Biochemist: The target is the Co2+/Mg2+ efflux protein ApaG from Deinococcus: MSEFAERPLHVAAPEVRVSVTVQHLAAHSRAGRQVFSYLIRIENHAADSWQIMARHWQITDGSGRETRVEGEGVIGQQPIIAPGGVFVYDSFVTLEDVPGSMSGYYELRDAWGQTGRAPIPAFALAVPTDNSLRELN

The starting minibinder is: DEDELEELFEDYDLREFLRFLRSEVERRKPRYDSRKTDLLLRAIDYALDSDDDDEYAVARVRRVIRWVIEYLI

Folding the sequences together gives this model.
Amino acid sequence: MSEFAERPLHVAAPEVRVSVTVQHLAAHSRAGRQVFSYLIRIENHAADSWQIMARHWQITDGSGRETRVEGEGVIGQQPIIAPGGVFVYDSFVTLEDVPGSMSGYYELRDAWGQTGRAPIPAFALAVPTDNSLRELN
Amino acid sequence: DEDELEELFEDYDLREFLRFLRSEVERRKPRYDSRKTDLLLRAIDYALDSDDDDEYAVARVRRVIRWVIEYLI
């Protein structure tokens, strides 16, 4: 469990599952600027609808520098995800030093005003040497 | 002059990266708040259209790149 997934006692943990796929964008990366895209899939396996209200990120770079990013919604939206529903989006992050990592959580709200959190599993931000060939195979 | 060549390479690289970011913002436009997206695209275009001999052009491009990344994260 990531440090950012720590949940206050009266905040729900609904069955909202987050998965992340990460890609290093070598064509747009160079020494001092490594670019990663990430695709996020948010699945609502709970019985009620849950709205994505905010995102909270912790980013750690290769020098150990930690950066926190917090913002309303995701990609300019606060989607409501119905039971059995899925929301998918992608975005980017840059690091000066690699390898690093990202983790965090989404702040959620249901139709009754109950606050919840969905943890984002930590994922590595590393420059692969041969991973792109594996993915094509 | 080596310092001058490094500045030209940095400027070219940052502009190419900002052009890439522009295409990614454009691709997401239907899902984004259109007002904020339009303002961001205008800021990108202003920075990319800056005169090559503008002393502060690199800093402006770098600032807009940061803005786009912060918006997308």

Structural biologist: All the structures and outcomes here come from computed predictions, and none is measured.

Biochemist: What happens with L14P, R27H and R31L in the binder's first helix?

Structural biologist: Leu14 grazes target Arg33, Arg27 forms a salt bridge with target Asp90, and Arg31 hydrogen-bonds through the backbones at target Gln77 and Val88. Predicted binding is greatly reduced, with no reliable placement of the binder. Proline may disrupt the helix while the other substitutions remove polar links, but their effects cannot be separated.

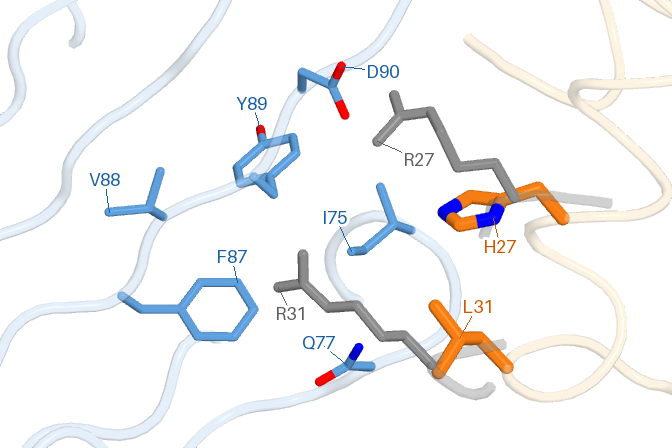
R31L and R27H near target Gln77, Val88 and Asp90, with old side chains gray, new ones orange and target residues blue. These views use one predicted model apiece and draw its polar contacts as dashes; the text counts only contacts that most of the models share.

Biochemist: And R28L with I73L?

Structural biologist: Arg28, in the first helix, grips target Asp90 by charge and a hydrogen bond to its backbone. The C-terminal Ile73 packs against target Val69 and Val93, its backbone bonding to Tyr38, Arg55 and Trp57. This variant comes out behind in the prediction. Leu73 keeps those links and adds packing, whereas Leu28 only brushes Asp90, so the lost arginine is the likelier cause.

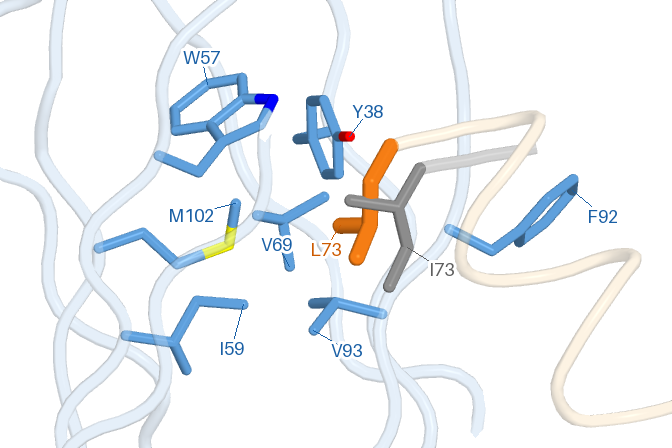
I73L among target Tyr38, Trp57, Ile59, Val69 and Val93.

Biochemist: What about F20W and L72F?

Structural biologist: Phe20, in the first helix, rests against target Leu25, His28 and Phe92. Leu72, in the third, makes a backbone hydrogen bond to target Ser91. Predicted binding is improved, and this becomes the template. Trp20 lies against Leu25, His28 and Val35 and hydrogen-bonds to His28, as an indole can and a phenyl ring cannot. Phe72 keeps the Ser91 bond and takes up packing against Phe92. Either substitution could supply the gain.

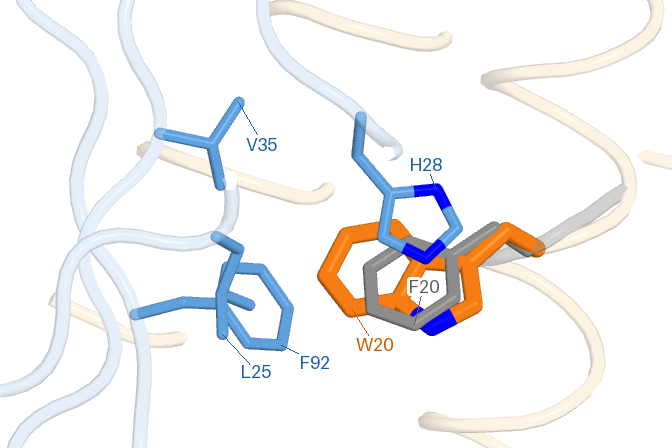
F20W beside target Leu25, His28, Val35 and Phe92.

Biochemist: How do D13E, L21K and R27Q fare on that template?

Structural biologist: Along the first helix, Asp13 pairs with target Arg30 and Arg33, Leu21 leans on target Phe92, and Arg27 pairs with target Asp90. The calculation strongly disfavors the variant and finds no dependable pose. A charged lysine against an aromatic patch is one suspect, and the missing Arg27 charge is another.

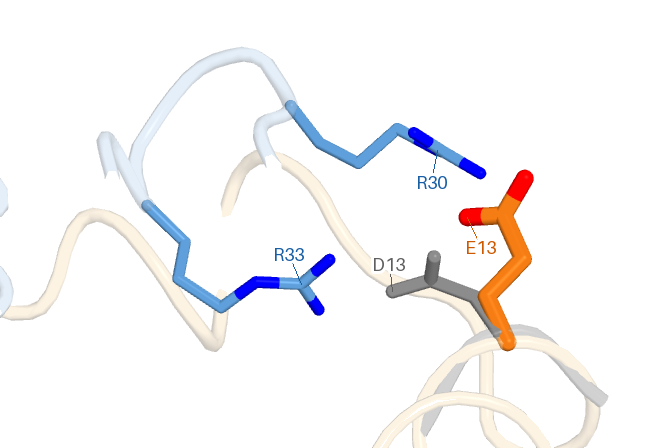
D13E laid onto the template's pose, near target Arg30 and Arg33.

Biochemist: And I65V alone?

Structural biologist: Ile65 sits in the third helix without lasting target contact. Predicted binding is essentially unchanged, so the template stays. Valine makes no steady contact either, and losing a carbon here seems to matter little.

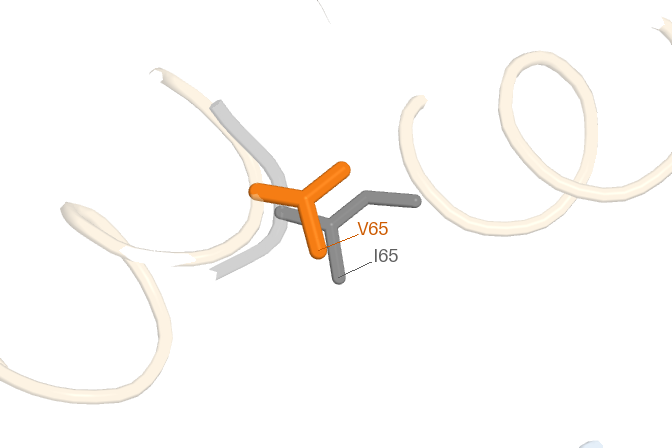
I65V, with no target residue close enough to draw.

Biochemist: What do E24W and R28S do?

Structural biologist: In the first helix, Glu24 touches target Phe92 and lies near the like charge of target Asp90. Arg28 binds Asp90 and now also rests on Phe92. The pair falls far behind in the prediction, leaving the binding mode uncertain. Removing repulsion might help in principle, but tryptophan may crowd the site, and serine cannot replace a salt bridge.

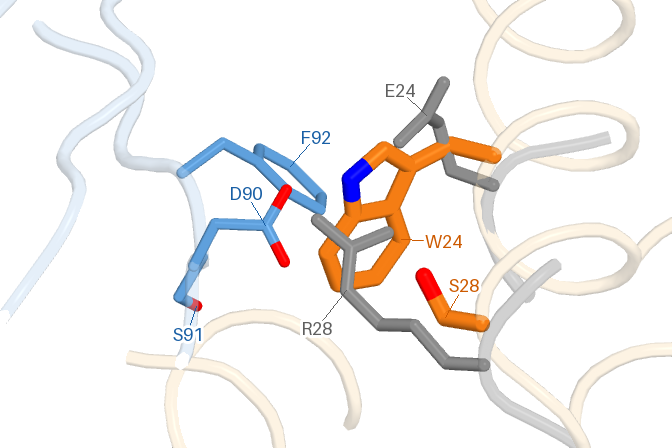
E24W and R28S near target Asp90, Ser91 and Phe92.

Biochemist: What about F17T?

Structural biologist: Phe17 projects from the first helix against target His28, Arg33 and Val35. Predicted binding is sharply reduced, with no convincing complex. This single substitution points to Phe17 as an anchor. Small, polar threonine probably cannot cover the surface that the ring does.

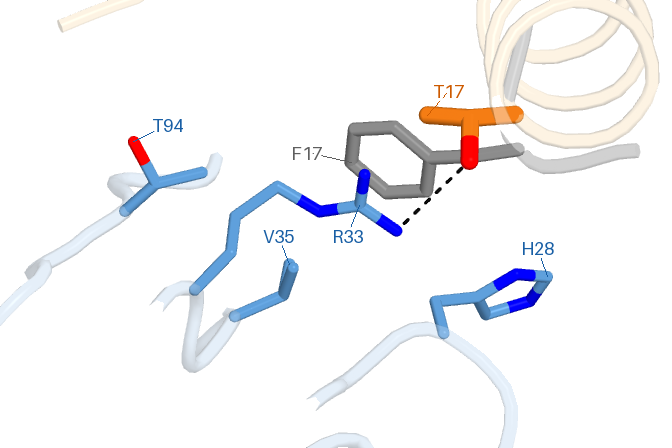
F17T near target His28, Arg33 and Val35.

Biochemist: And F17I together with E24D and E70Y?

Structural biologist: Phe17 and Glu24 have the contacts just described, while Glu70, in the third helix, skims target Arg55. The variant is heavily disfavored by the calculation, and its position on the target is unresolved. Isoleucine is hydrophobic but lacks the ring's flat face, which may contribute alongside the other substitutions.

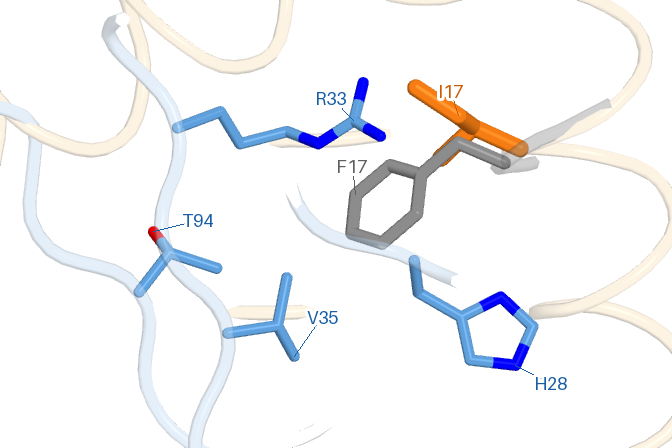
F17I laid onto the template's pose, near target His28, Arg33 and Val35.

Biochemist: How about Y32H, V58I and E70A?

Structural biologist: Tyr32, in the loop after the first helix, lies against target Ile75. In the third helix, Val58 has no steady target contact and Glu70 has only its light touch on Arg55. This variant comes out ahead in the prediction and is the new template. His32 still meets Ile75, while Ile58 and Ala70 make no lasting contact. Binder Glu24 loses its contact with target Phe92 and its closeness to Asp90. Less repulsion might help, but no individual substitution can be credited.

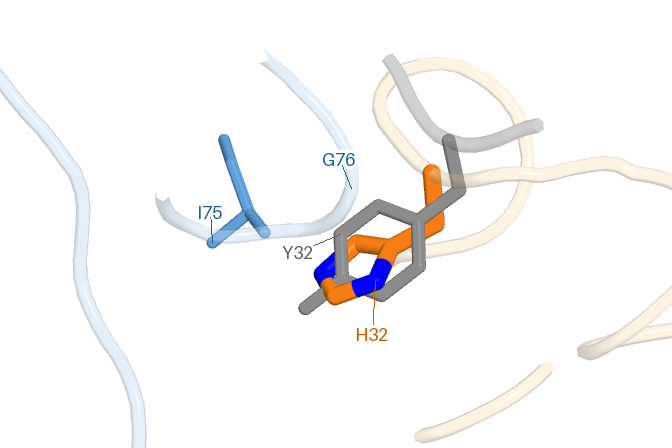
Y32H beside target Ile75 and Gly76.

Biochemist: What follows from R28V and R31K?

Structural biologist: Arg28 holds target Asp90 and Phe92, while Arg31 packs against target Ile75 and bonds to Gln77 and Val88. Predicted binding is about the same, and the template is kept. Val28 merely grazes Ile75, Lys31 has no steady partner, and binder His32 leaves Ile75. Binder Trp20 and Glu24 gain packing against Phe92, though the contacts do not really explain why the losses cost so little.

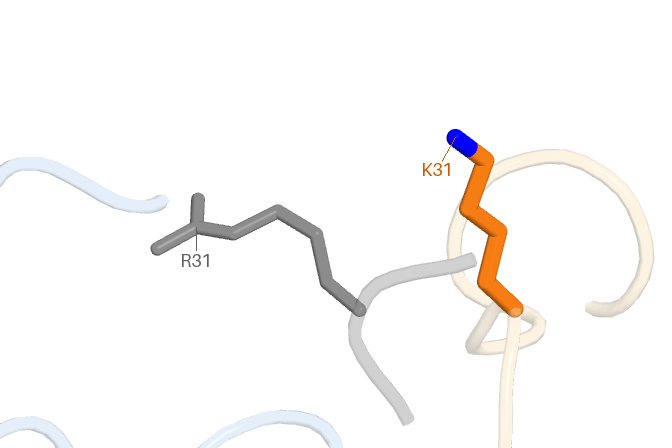
R31K with the old binder laid onto the new pose and no target residue close enough to draw.

Biochemist: And F17I, R28V and I69E?

Structural biologist: Phe17 covers target His28, Arg33 and Val35, and Arg28 pairs with target Asp90. Ile69, in the third helix, lies against target Phe92 and Thr94. The calculation disfavors this combination. Ile17 touches target Arg30 and Arg33 but misses His28 and Val35, and Val28 has no stable contact. Glu69 hydrogen-bonds to Thr94 and forms a salt bridge with Arg33, which binder Asp13 loses. That exchange apparently cannot make up for the missing ring and arginine.

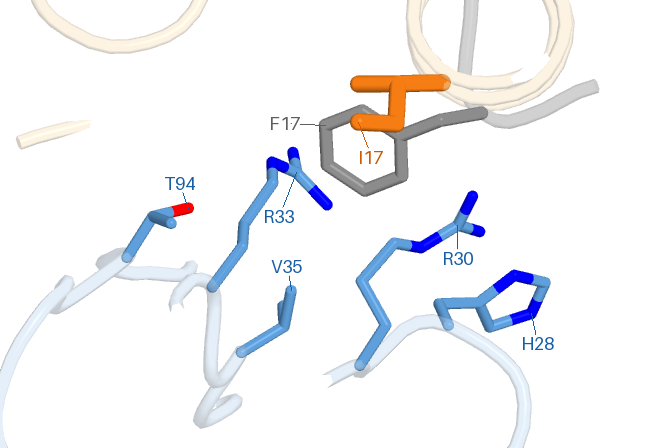
F17I near target His28, Arg30, Arg33 and Val35.

Biochemist: What does D13N do?

Structural biologist: Asp13 forms salt bridges with target Arg30 and Arg33. Predicted binding is reduced. Asn13 makes only glancing contact with those arginines. Since asparagine is nearly the same size but neutral, the negative charge is probably what counts.

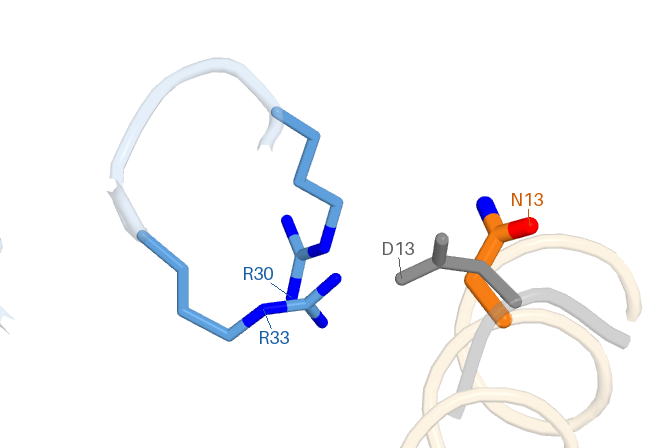
D13N beside target Arg30 and Arg33.

Biochemist: And R28V by itself?

Structural biologist: Arg28 again starts out bound to target Asp90 and resting on Phe92. The variant comes out behind in the prediction. Val28 has no lasting contact, and binder Arg31 loses its bond to target Val88, although binder Trp20 and Glu24 pick up Phe92. Arginine's reach and charge appear useful, but the neutral result alongside R31K shows that their value depends on context.

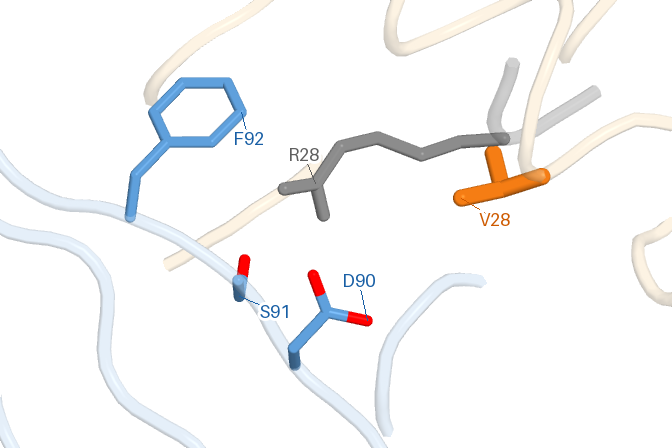
R28V near target Asp90, Ser91 and Phe92.

Biochemist: How do E10M, D13Q and F17P fare?

Structural biologist: These line one face of the first helix. Glu10 pairs with target Arg30, Asp13 with Arg30 and Arg33, and Phe17 packs beside them. Predicted binding is much reduced, and no trustworthy pose emerges. The acids and the ring disappear together, and proline may also bend the helix.

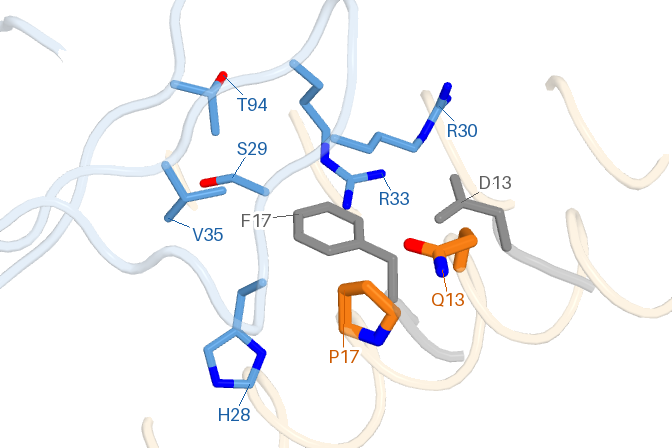
D13Q and F17P near target His28, Arg30, Arg33 and Val35.

Biochemist: What about F17T, W20F and R31E?

Structural biologist: Phe17 and Trp20 share target His28 and Val35, with Trp20 hydrogen-bonding to the histidine. Arg31 engages target Ile75, Gln77 and Val88. The variant lands far behind in the prediction, without a settled pose. F17T alone has a similarly large effect, so this says little about the other substitutions.

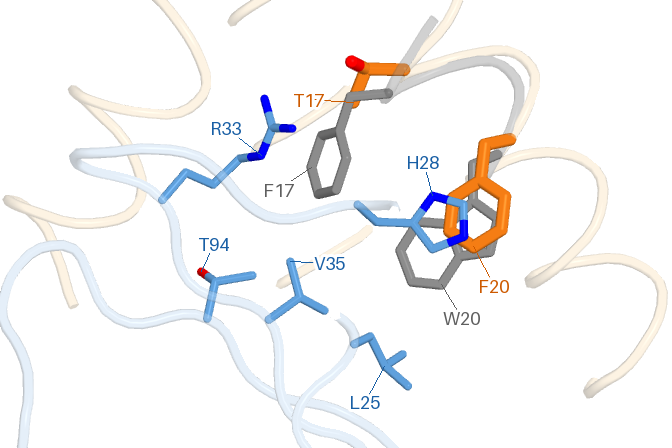
W20F and F17T laid onto the template's pose, near target Leu25, His28, Arg33 and Val35.

Biochemist: And L39E?

Structural biologist: Leu39 is in the second helix and makes no steady contact with the target. The substitution is favored by the calculation and joins the template. Glu39 makes no steady contact either, so the interface does not explain the gain. An effect on the binder's fold or overall charge is conceivable.

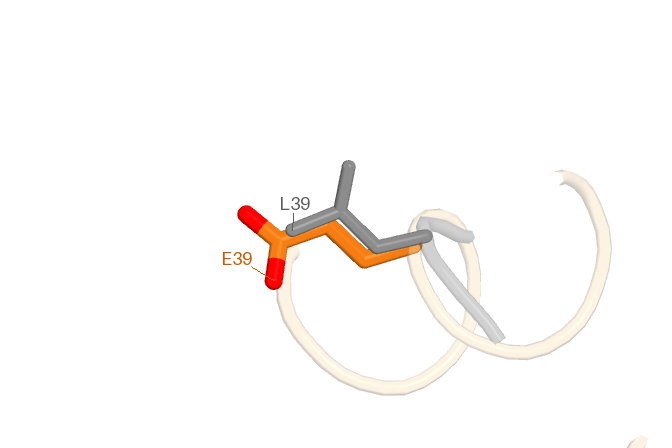
L39E, with no target residue near enough to show.

Biochemist: What happens with Y71F?

Structural biologist: Tyr71, in the third helix, lightly touches target Arg55. Predicted binding is reduced. Phe71 touches it just as lightly, while binder Glu24 moves back near target Asp90. That repulsion may contribute, but the contacts reveal no direct role for the lost hydroxyl.

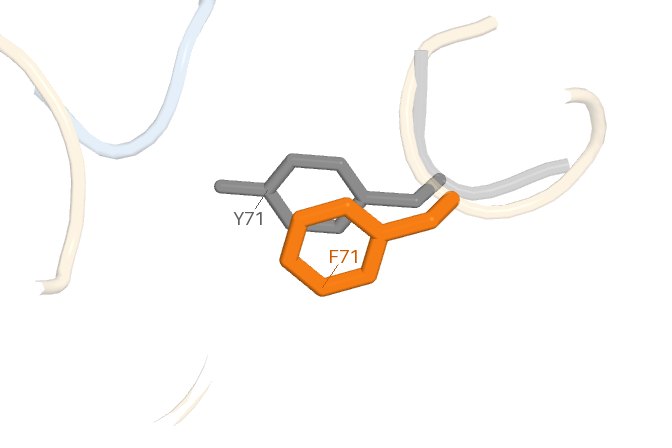
Y71F, with no target residue within drawing range.

Biochemist: And R31I with I69Y?

Structural biologist: Arg31 engages target Ile75, Gln77 and Val88, and Ile69 rests on target Thr94. The pair is strongly disfavored by the calculation. Ile31 has no steady contact. Tyr69 reaches target Ile59 and Val93 and bonds to the Thr94 backbone, but binder Phe72 loses target Tyr38 and Phe92, and binder Glu24 approaches Asp90. The larger ring may displace its neighbors, though the missing arginine could matter too.

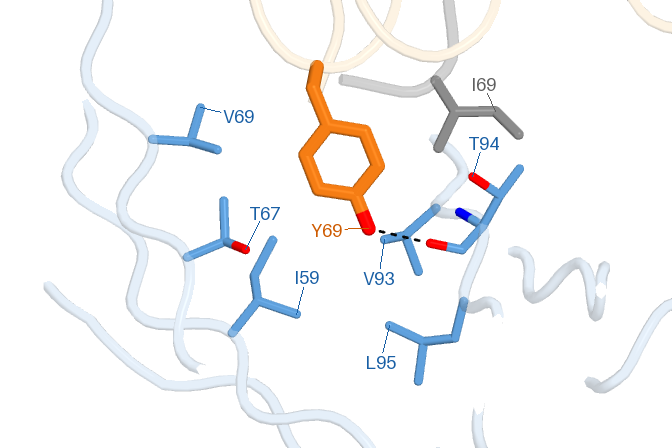
I69Y near target Ile59, Val93 and Thr94, with the old binder laid onto the new pose.

Biochemist: Which design is best overall?

Structural biologist: The template carrying F20W, Y32H, L39E, V58I, E70A and L72F comes out far ahead of the start in the prediction, with a confidently modelled interface: DEDELEELFEDYDLREFLRWLRSEVERRKPRHDSRKTDELLRAIDYALDSDDDDEYAIARVRRVIRWVIAYFI

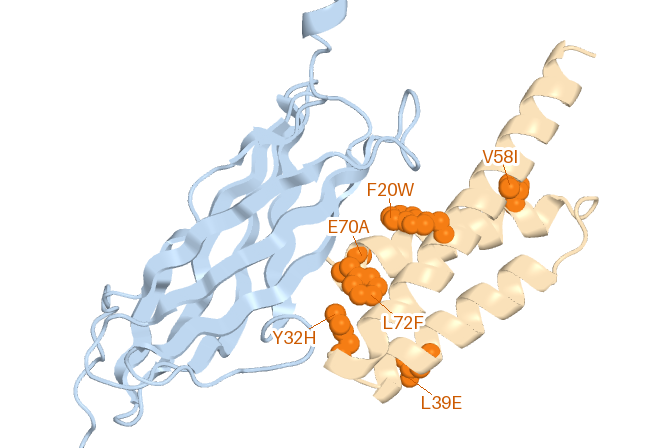
The final complex, with the target pale blue, the binder pale orange and side chains that differ from the start as orange spheres.

Biochemist: So what does this target want from a binder?

Structural biologist: The predictions favor a first helix that offers acids, then aromatics, then arginines. Binder Glu10 and Asp13 meet target Arg30, with Asp13 also reaching Arg33. Phe17 and Trp20 cover the patch around target Leu25, His28 and Val35, and Leu21 meets target Phe92. Arg28 pairs with target Asp90, while Arg31 and His32 rest on target Ile75. At the binder's C-terminal end, hydrophobic Ile69, Phe72 and Ile73 pack around target Thr94, Phe92 and Val93, with backbone hydrogen bonds securing the tip.

The clearest things to avoid, from single substitutions, are threonine at 17, neutralizing 13, valine alone at 28 and removing the hydroxyl at 71. Combined variants also argue, less directly, against proline in the first helix, hydrophobic replacements at 31, a bulky ring at 69 and bringing Glu24 close to target Asp90.